The target is a LexA repressor DNA-binding domain-containing protein from Chloroflexota.

Target sequence: MSDDNPKNRDRVFEFIVEYKREHDGTAPSIKEIAQSCFLSKSTVKHHLFMLEREKRIRVVGRRAIEVIGGSWDMPDDEG

Starting nanobody, numbered sequentially along the chain: QVQLQESGGGLVQAGGSLRLSCTVSGRIPSNLILGWFRQAAGKGREFVAAMNWRVGSTYHTDSVKGRFTISKDSAKNTMYLQMNSLKPEDTAVYYCAHLLPGGGPDDESGYDNWGQGTQVTVSS

Modelled complex:
Amino acid sequence: MSDDNPKNRDRVFEFIVEYKREHDGTAPSIKEIAQSCFLSKSTVKHHLFMLEREKRIRVVGRRAIEVIGGSWDMPDDEG
Amino acid sequence: QVQLQESGGGLVQAGGSLRLSCTVSGRIPSNLILGWFRQAAGKGREFVAAMNWRVGSTYHTDSVKGRFTISKDSAKNTMYLQMNSLKPEDTAVYYCAHLLPGGGPDDESGYDNWGQGTQVTVSS
Repeated sequence: MSDDNPKNRDRVFEFIVEYKREHDGTAPSIKEIAQSCFLSKSTVKHHLFMLEREKRIRVVGRRAIEVIGGSWDMPDDEG
Repeated sequence: QVQLQESGGGLVQAGGSLRLSCTVSGRIPSNLILGWFRQAAGKGREFVAAMNWRVGSTYHTDSVKGRFTISKDSAKNTMYLQMNSLKPEDTAVYYCAHLLPGGGPDDESGYDNWGQGTQVTVSS
């Protein structure tokens, strides 16, 4: 079964959302997503590309993934 | 530390079914990934299946794919391994364990907090 199926894309999205909730808005790394979803790093990168194309996330860096419509998309002015 | 305890092992005839339980207690990490391994007499531990508790991702070794299903009951803090179409080669002590950050799901060296094991014996 292919690792790029839409079900895995939703699980990657869910993991990002939950990780950010538990880490004050910090996004998980590619490696953490890969481990947690049982996917290769290349497959994770593909899903992140598709999630961004679908406008569900915005990838701005290695640990900087914003959930579109989420409360964690502006973390640097909280303090 | 997370603490894990297996149960539900026993003797079953080939073609039969059995459901193993892995009860989770203690200090539970937020990104809990649990794996099932098995060890036949005289052999090393081999990977069976793994689950990410929160997001529900699962991963199975090829030899059990389609026969074994991993699931959970969050209210009981218990992961299950439903084993169908059992074969004599499934005979082993089954263990659950916690996957550490950075470990591969099928690599036993990446796991800690191993349970005590539960014996599954499949007769011909």

All structures here are computed, and every stated effect on binding comes from a calculation on the modelled interface rather than from an experiment.

Trial 1 makes the replacement L99->G in the binder's CDR3, where the leucine rests against target Q35. Computed binding goes down sharply from the starting design, which remains the current lead. The variant cannot be placed on the target with confidence. Glycine removes the side chain and frees the backbone, so the loss may reflect both missing contact and a looser loop.

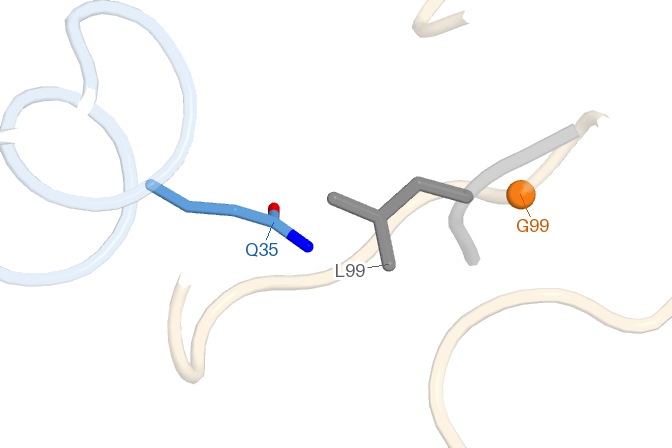
Binder L99->G near target Q35, overlaid on the earlier design's pose, with the old side chain in gray, the new residue in orange and the target in blue. These views use one predicted model apiece and draw its polar contacts as dashes; the text goes by what most predictions agree on, which may be fewer bonds.

Trial 2 combines W53->M and R54->L in CDR2. Binder W53 has no consistent contact with the target, while R54 lies against target E18 and forms salt bridges with E18 and E22. The modelled interface improves, and both replacements enter the current lead. M53 also makes no lasting contact, and L54 gives up the salt bridges to pack against target F15 and E18. Covering an aromatic ring on this helix may be worth more than exposed charge pairs, although the two replacements are not tested separately.

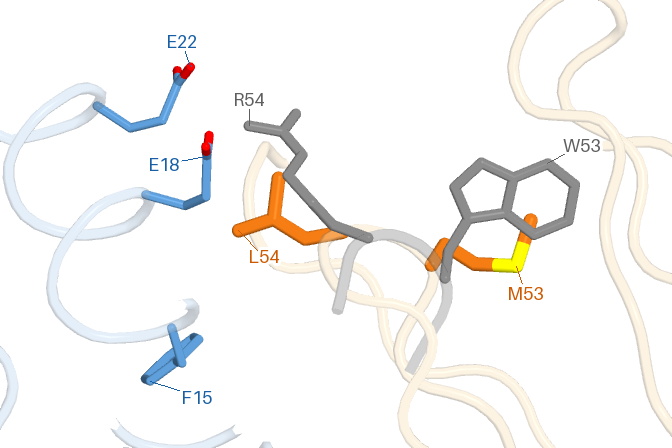
Binder W53->M and R54->L, with target F15, E18 and E22.

Trial 3 pairs I33->V in CDR1 with G102->W in CDR3. The isoleucine touches target Q35, S36 and F38, and the glycine only grazes Q35. The result is a large drop in computed binding, so neither is kept. No reliable pose emerges. Valine could leave a gap, or tryptophan could disrupt a turn that needs glycine, and this trial cannot tell which matters.

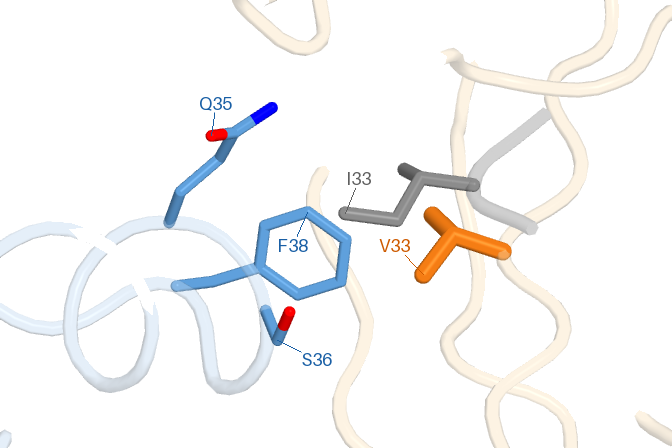
Binder I33->V, with target Q35, S36 and F38.

Trial 4 tries A50->L in CDR2, where the alanine's methyl group meets the ring of target F38. The modelled interface deteriorates badly against the current lead, and the variant has no dependable placement. F38 projects from a target loop into a cluster of binder side chains, and leucine probably takes up room the ring needs.

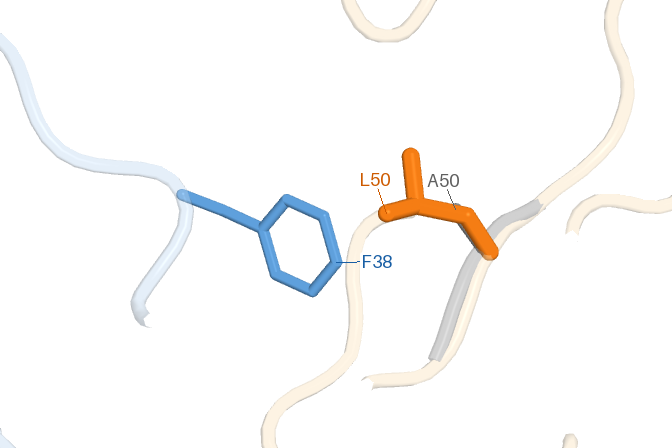
Binder A50->L beside target F38, overlaid on the earlier design's pose.

Trial 5 is V55->Y in CDR2. The valine sits against target E14, F15 and E18, and its backbone hydrogen-bonds to R11. Computed binding goes down steeply, leaving the current lead in place. The model finds no convincing arrangement for the complex. A compact side chain fits close to this helix, and a long tyrosine may hold the loop away from it.

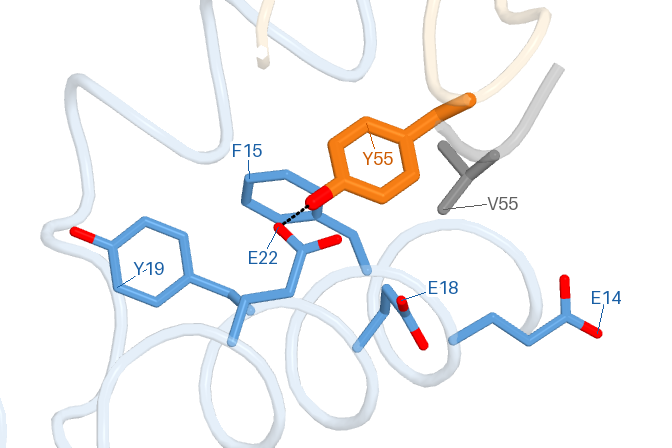
Binder V55->Y, with target E14, F15, E18, Y19 and E22.

Trial 6 makes I33->T alone, replacing the CDR1 isoleucine that contacts target Q35, S36 and F38. Computed binding goes up, and T33 is carried forward. Threonine touches only F38, and binder N52 loses its hydrogen bond to the backbone of target S36, so the contacts do not explain the gain. One possibility is that a small, partly polar side chain suits a spot between an aromatic ring and polar target residues.

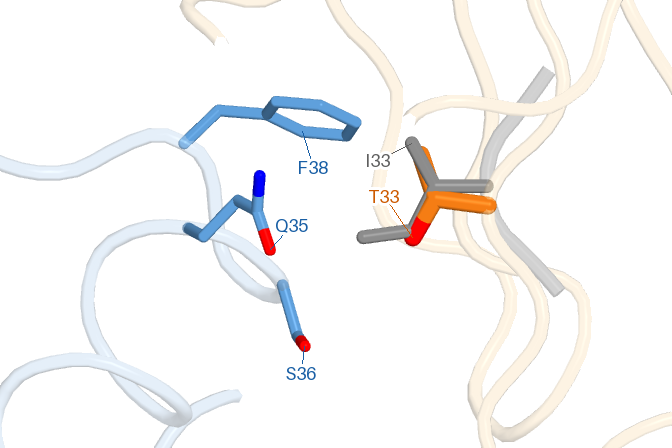
Binder I33->T, with target Q35, S36 and F38.

Trial 7 tests Y59->W in CDR2, another position that leans on target F38. Here the modelled interface deteriorates, and the tyrosine stays. Tryptophan still touches F38 but picks up no new partner. Its broader ring system may fit less comfortably in the cluster around the phenylalanine.

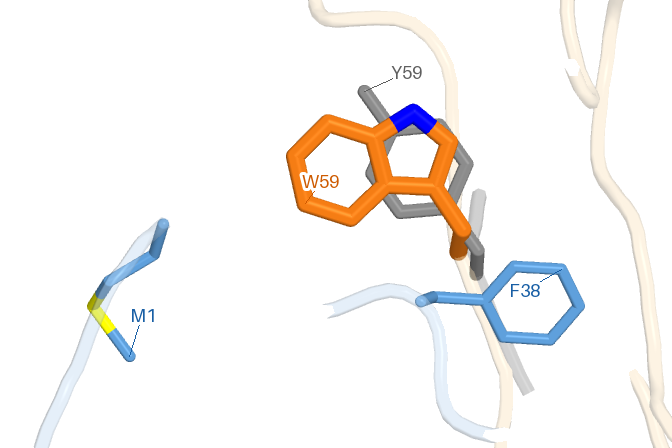
Binder Y59->W, with target M1 and F38.

Trial 8 introduces T33->L, where the threonine contacts target F38. Computed binding goes down relative to the current lead, which keeps T33. Leucine reaches Q35 as well as F38, and hydrogen bonds appear from binder N52 to the target S36 backbone and from the backbones of G56 and G102 to target R11 and Q35. Meanwhile binder S30 loses its hydrogen bond to H23, N52 its packing on S36, and L54 its contact with F15. Leucine seems to shift the whole binder, and the new hydrogen bonds apparently do not repay what is lost.

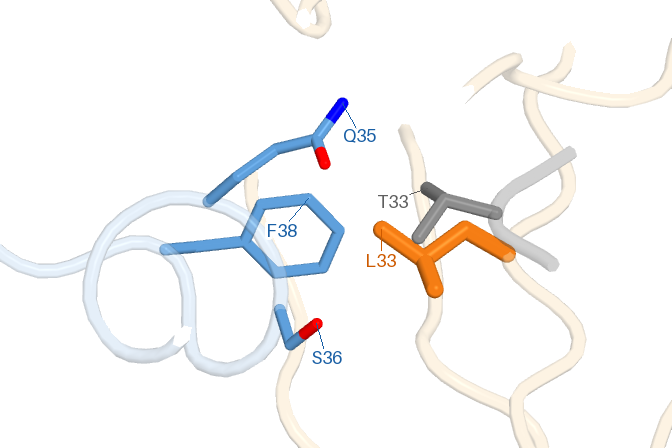
Binder T33->L, with target Q35, S36 and F38.

Trial 9 brings together L54->K and G56->D in CDR2. In the current lead, L54 covers target F15, E18 and Y19, while G56 just brushes R11. The modelled interface deteriorates markedly, and both replacements are dropped. K54 keeps E18 and forms a salt bridge with E22 but leaves both aromatic rings, and D56 makes a backbone hydrogen bond to R11. Binder S30 switches its hydrogen bond from H23 to E22, S57 gains one to the S36 backbone, and V55 loses contact with E18. As in trial 2, the design with leucine at 54 fares better, suggesting a preference for nonpolar cover, though losing the flexible glycine could also contribute.

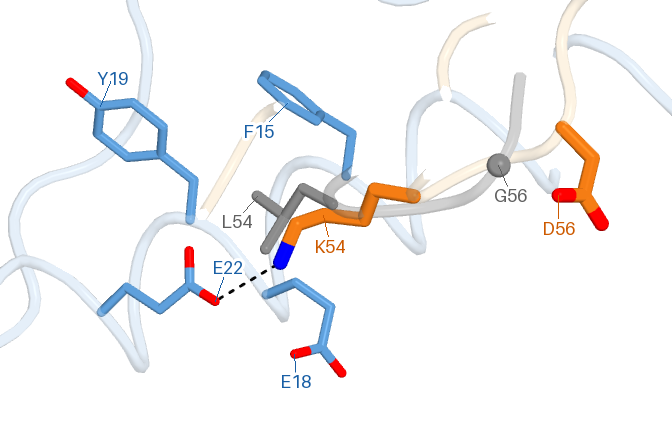
Binder L54->K and G56->D, with target F15, E18, Y19 and E22.

Trial 10 makes S57->I in CDR2, where the serine lies against target C37 and F38. The modelled interface improves, and I57 joins the current lead. Isoleucine keeps those contacts and extends to target R11. Its larger hydrocarbon surface probably suits the cysteine, the phenyl ring and the nonpolar stem of the arginine better than a small hydroxyl does.

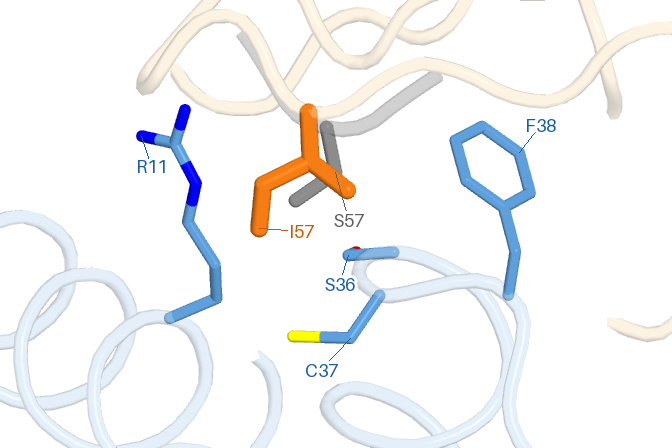
Binder S57->I, with target R11, S36, C37 and F38.

Trial 11 couples N52->L in CDR2 with G103->E in CDR3. The asparagine nestles against target S36, and the glycine's backbone hydrogen-bonds to Q35. Computed binding goes down by a wide margin, and the current lead stands. The pose is too uncertain to read contacts from. Leucine may be unsuited to a close polar neighbour, or glutamate may disturb CDR3, but their effects cannot be separated.

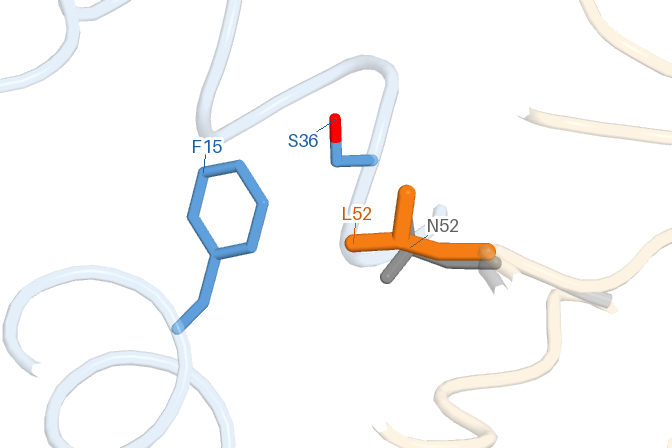
Binder N52->L near target F15 and S36, overlaid on the earlier design's pose.

Trial 12 tries Y59->I at the CDR2 tyrosine that touches target F38. Computed binding is essentially unchanged, and the current lead retains Y59. Isoleucine maintains the contact with F38. Taken with the tryptophan result, this suggests that the position needs moderate nonpolar bulk, with no particular requirement for a ring or a hydroxyl.

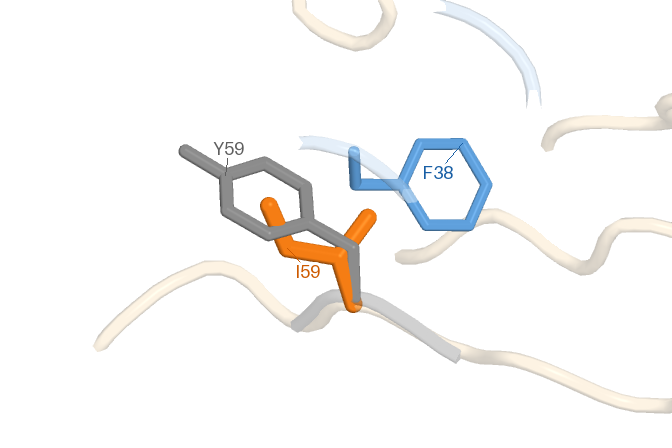
Binder Y59->I beside target F38.

Trial 13 is T33->V, exchanging the hydroxyl of the threonine beside target F38 for a methyl group. The modelled interface deteriorates sharply, so T33 stays. Valine still meets F38, and binder N52 gains a hydrogen bond to S36, neither of which accounts for the loss. Since valine has nearly the same shape, and isoleucine and leucine also trail threonine, the hydroxyl itself probably matters, even though it shows no hydrogen bond to the target.

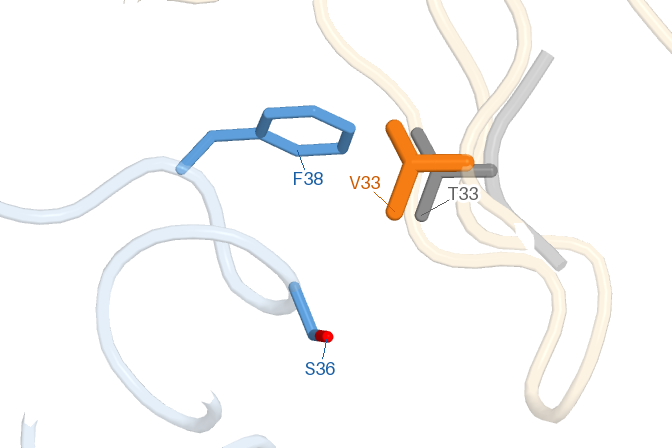
Binder T33->V, with target S36 and F38.

Trial 14 combines V55->I in CDR2 with L99->G in CDR3. The valine contacts target E14, F15 and E18, and the leucine contacts Q35. Computed binding goes down heavily, and neither replacement is adopted. I55 keeps the valine's partners, whereas G99 no longer holds a contact and binder G103 loses its backbone hydrogen bond to Q35. Given trial 1, the glycine is the likelier cause, with L99 perhaps bracing CDR3 against Q35. The effect of I55 alone remains unknown.

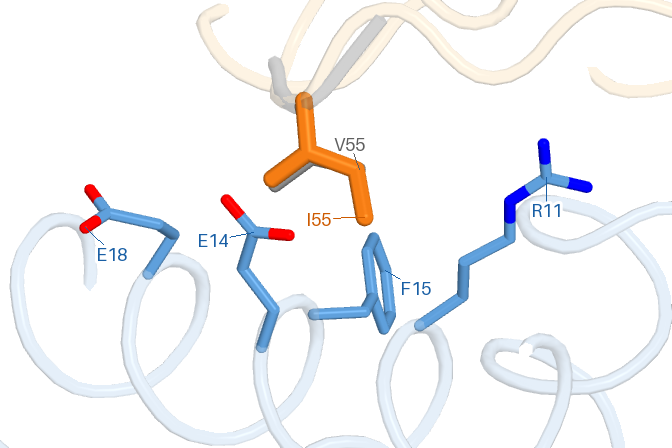
Binder V55->I, with target R11, E14, F15 and E18.

Trial 15 tests I57->E, where the isoleucine spans target R11, C37 and F38. The modelled interface deteriorates severely compared with the current lead, and no trustworthy pose is found. Glutamate could in principle pair with R11, but it would also put a charge against C37 and F38. The cost of shielding that charge from water probably outweighs any attraction.

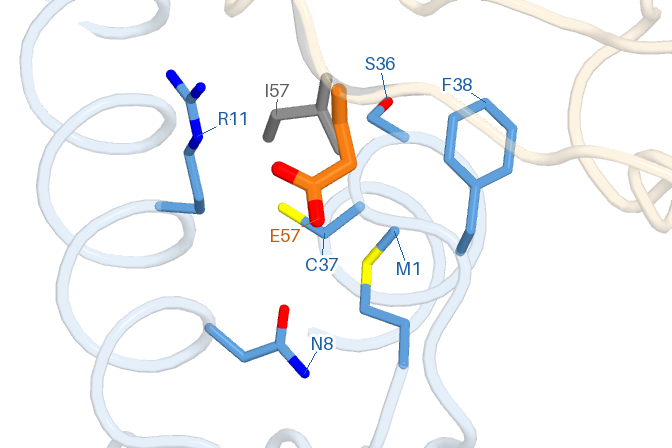
Binder I57->E overlaid on the earlier design's pose, with target residues including R11, C37 and F38.

Trial 16 pairs S30->I in CDR1 with I57->T in CDR2. The serine touches target E22 and hydrogen-bonds to H23, while the isoleucine contacts R11, C37 and F38. Computed binding goes down, and the current lead keeps both residues. I30 lies against E22 and H23 without the hydrogen bond. T57 retains the isoleucine's partners and adds a hydrogen bond to the S36 backbone. Either the lost polar interaction at 30 or the smaller nonpolar surface at 57 could be responsible.

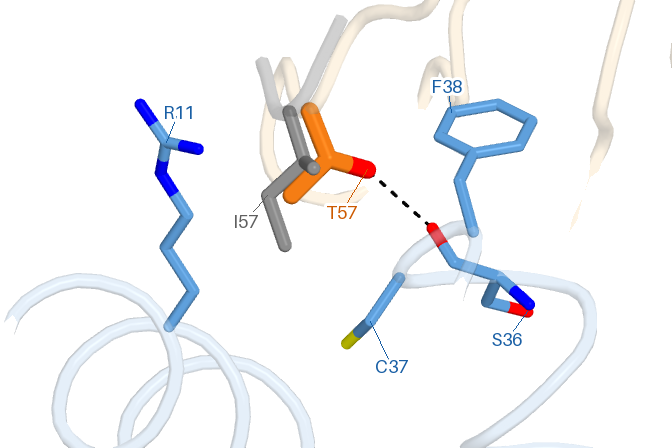
Binder I57->T, with target R11, S36, C37 and F38.

Trial 17 makes G103->H in CDR3, at the glycine whose backbone hydrogen-bonds to target Q35. The modelled interface holds about level, and G103 is retained. Histidine preserves that hydrogen bond and adds no contact. Because the interaction runs through the main chain, the position can apparently accept this side chain without profiting from it.

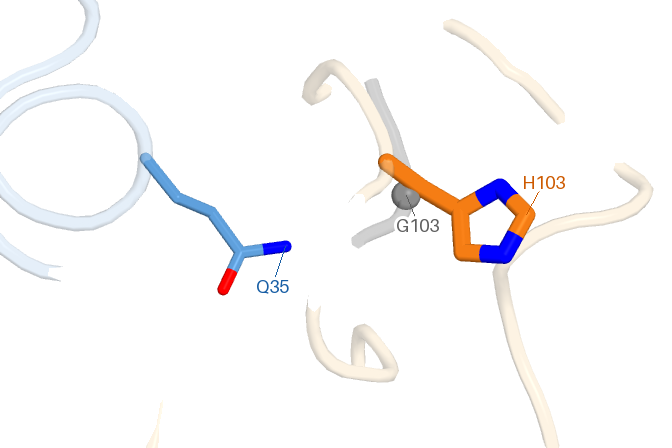
Binder G103->H beside target Q35.

Trial 18 is N52->R in CDR2, where the asparagine rests on target S36. Computed binding goes down drastically against the current lead, and the variant settles into no credible pose. Arginine is probably too long, and its charge too costly, for this close approach. The leucine-containing variant of trial 11 also fared badly, consistent with a need for a short, neutral polar residue.

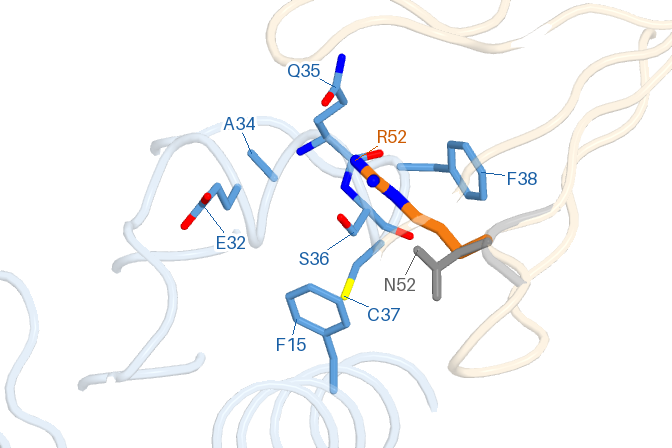
Binder N52->R overlaid on the earlier design's pose, with target residues including F15, Q35, S36, C37 and F38.

The best design overall carries I33->T, W53->M, R54->L and S57->I. Its computed binding is far above that of the starting nanobody, and its interface is predicted with confidence.

Final sequence: QVQLQESGGGLVQAGGSLRLSCTVSGRIPSNLTLGWFRQAAGKGREFVAAMNMLVGITYHTDSVKGRFTISKDSAKNTMYLQMNSLKPEDTAVYYCAHLLPGGGPDDESGYDNWGQGTQVTVSS

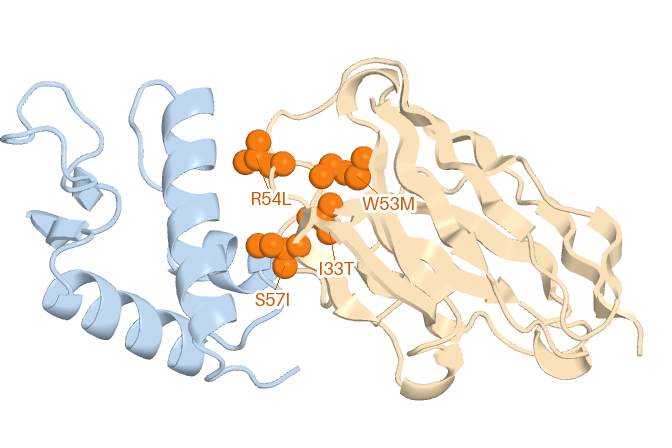
The final complex, with the target in pale blue, the binder in pale orange and the side chains that differ from the start as orange spheres.

The predictions favor a binder that surrounds target F38 with closely fitted side chains, here T33, A50, I57, Y59 and P105. They prefer threonine at 33 over valine, leucine or isoleucine, and a small residue at 50. Position 57 does best with nonpolar isoleucine, which also reaches target R11 and C37, while 59 accepts tyrosine or isoleucine.

Along the target helix bearing E14, F15, E18 and Y19, the predictions favor aliphatic cover from binder L54 and V55 despite the nearby acidic residues, although 54 was only changed alongside other positions. Polar contacts complete the modelled interface: binder S30 hydrogen-bonds to target H23, N31 hydrogen-bonds to S36 while touching F15 and Y19, and N52 sits against S36. Target Q35 is held by the L99 side chain and the backbones of L100 and G103.

The changes predicted to weaken binding include added bulk at binder position 50, large rings at 55 or a larger one at 59, arginine at 52, glutamate at 57 and glycine at 99. In these models, an extra hydrogen bond or salt bridge is a poor trade when it comes at the expense of close packing on the target's aromatic residues.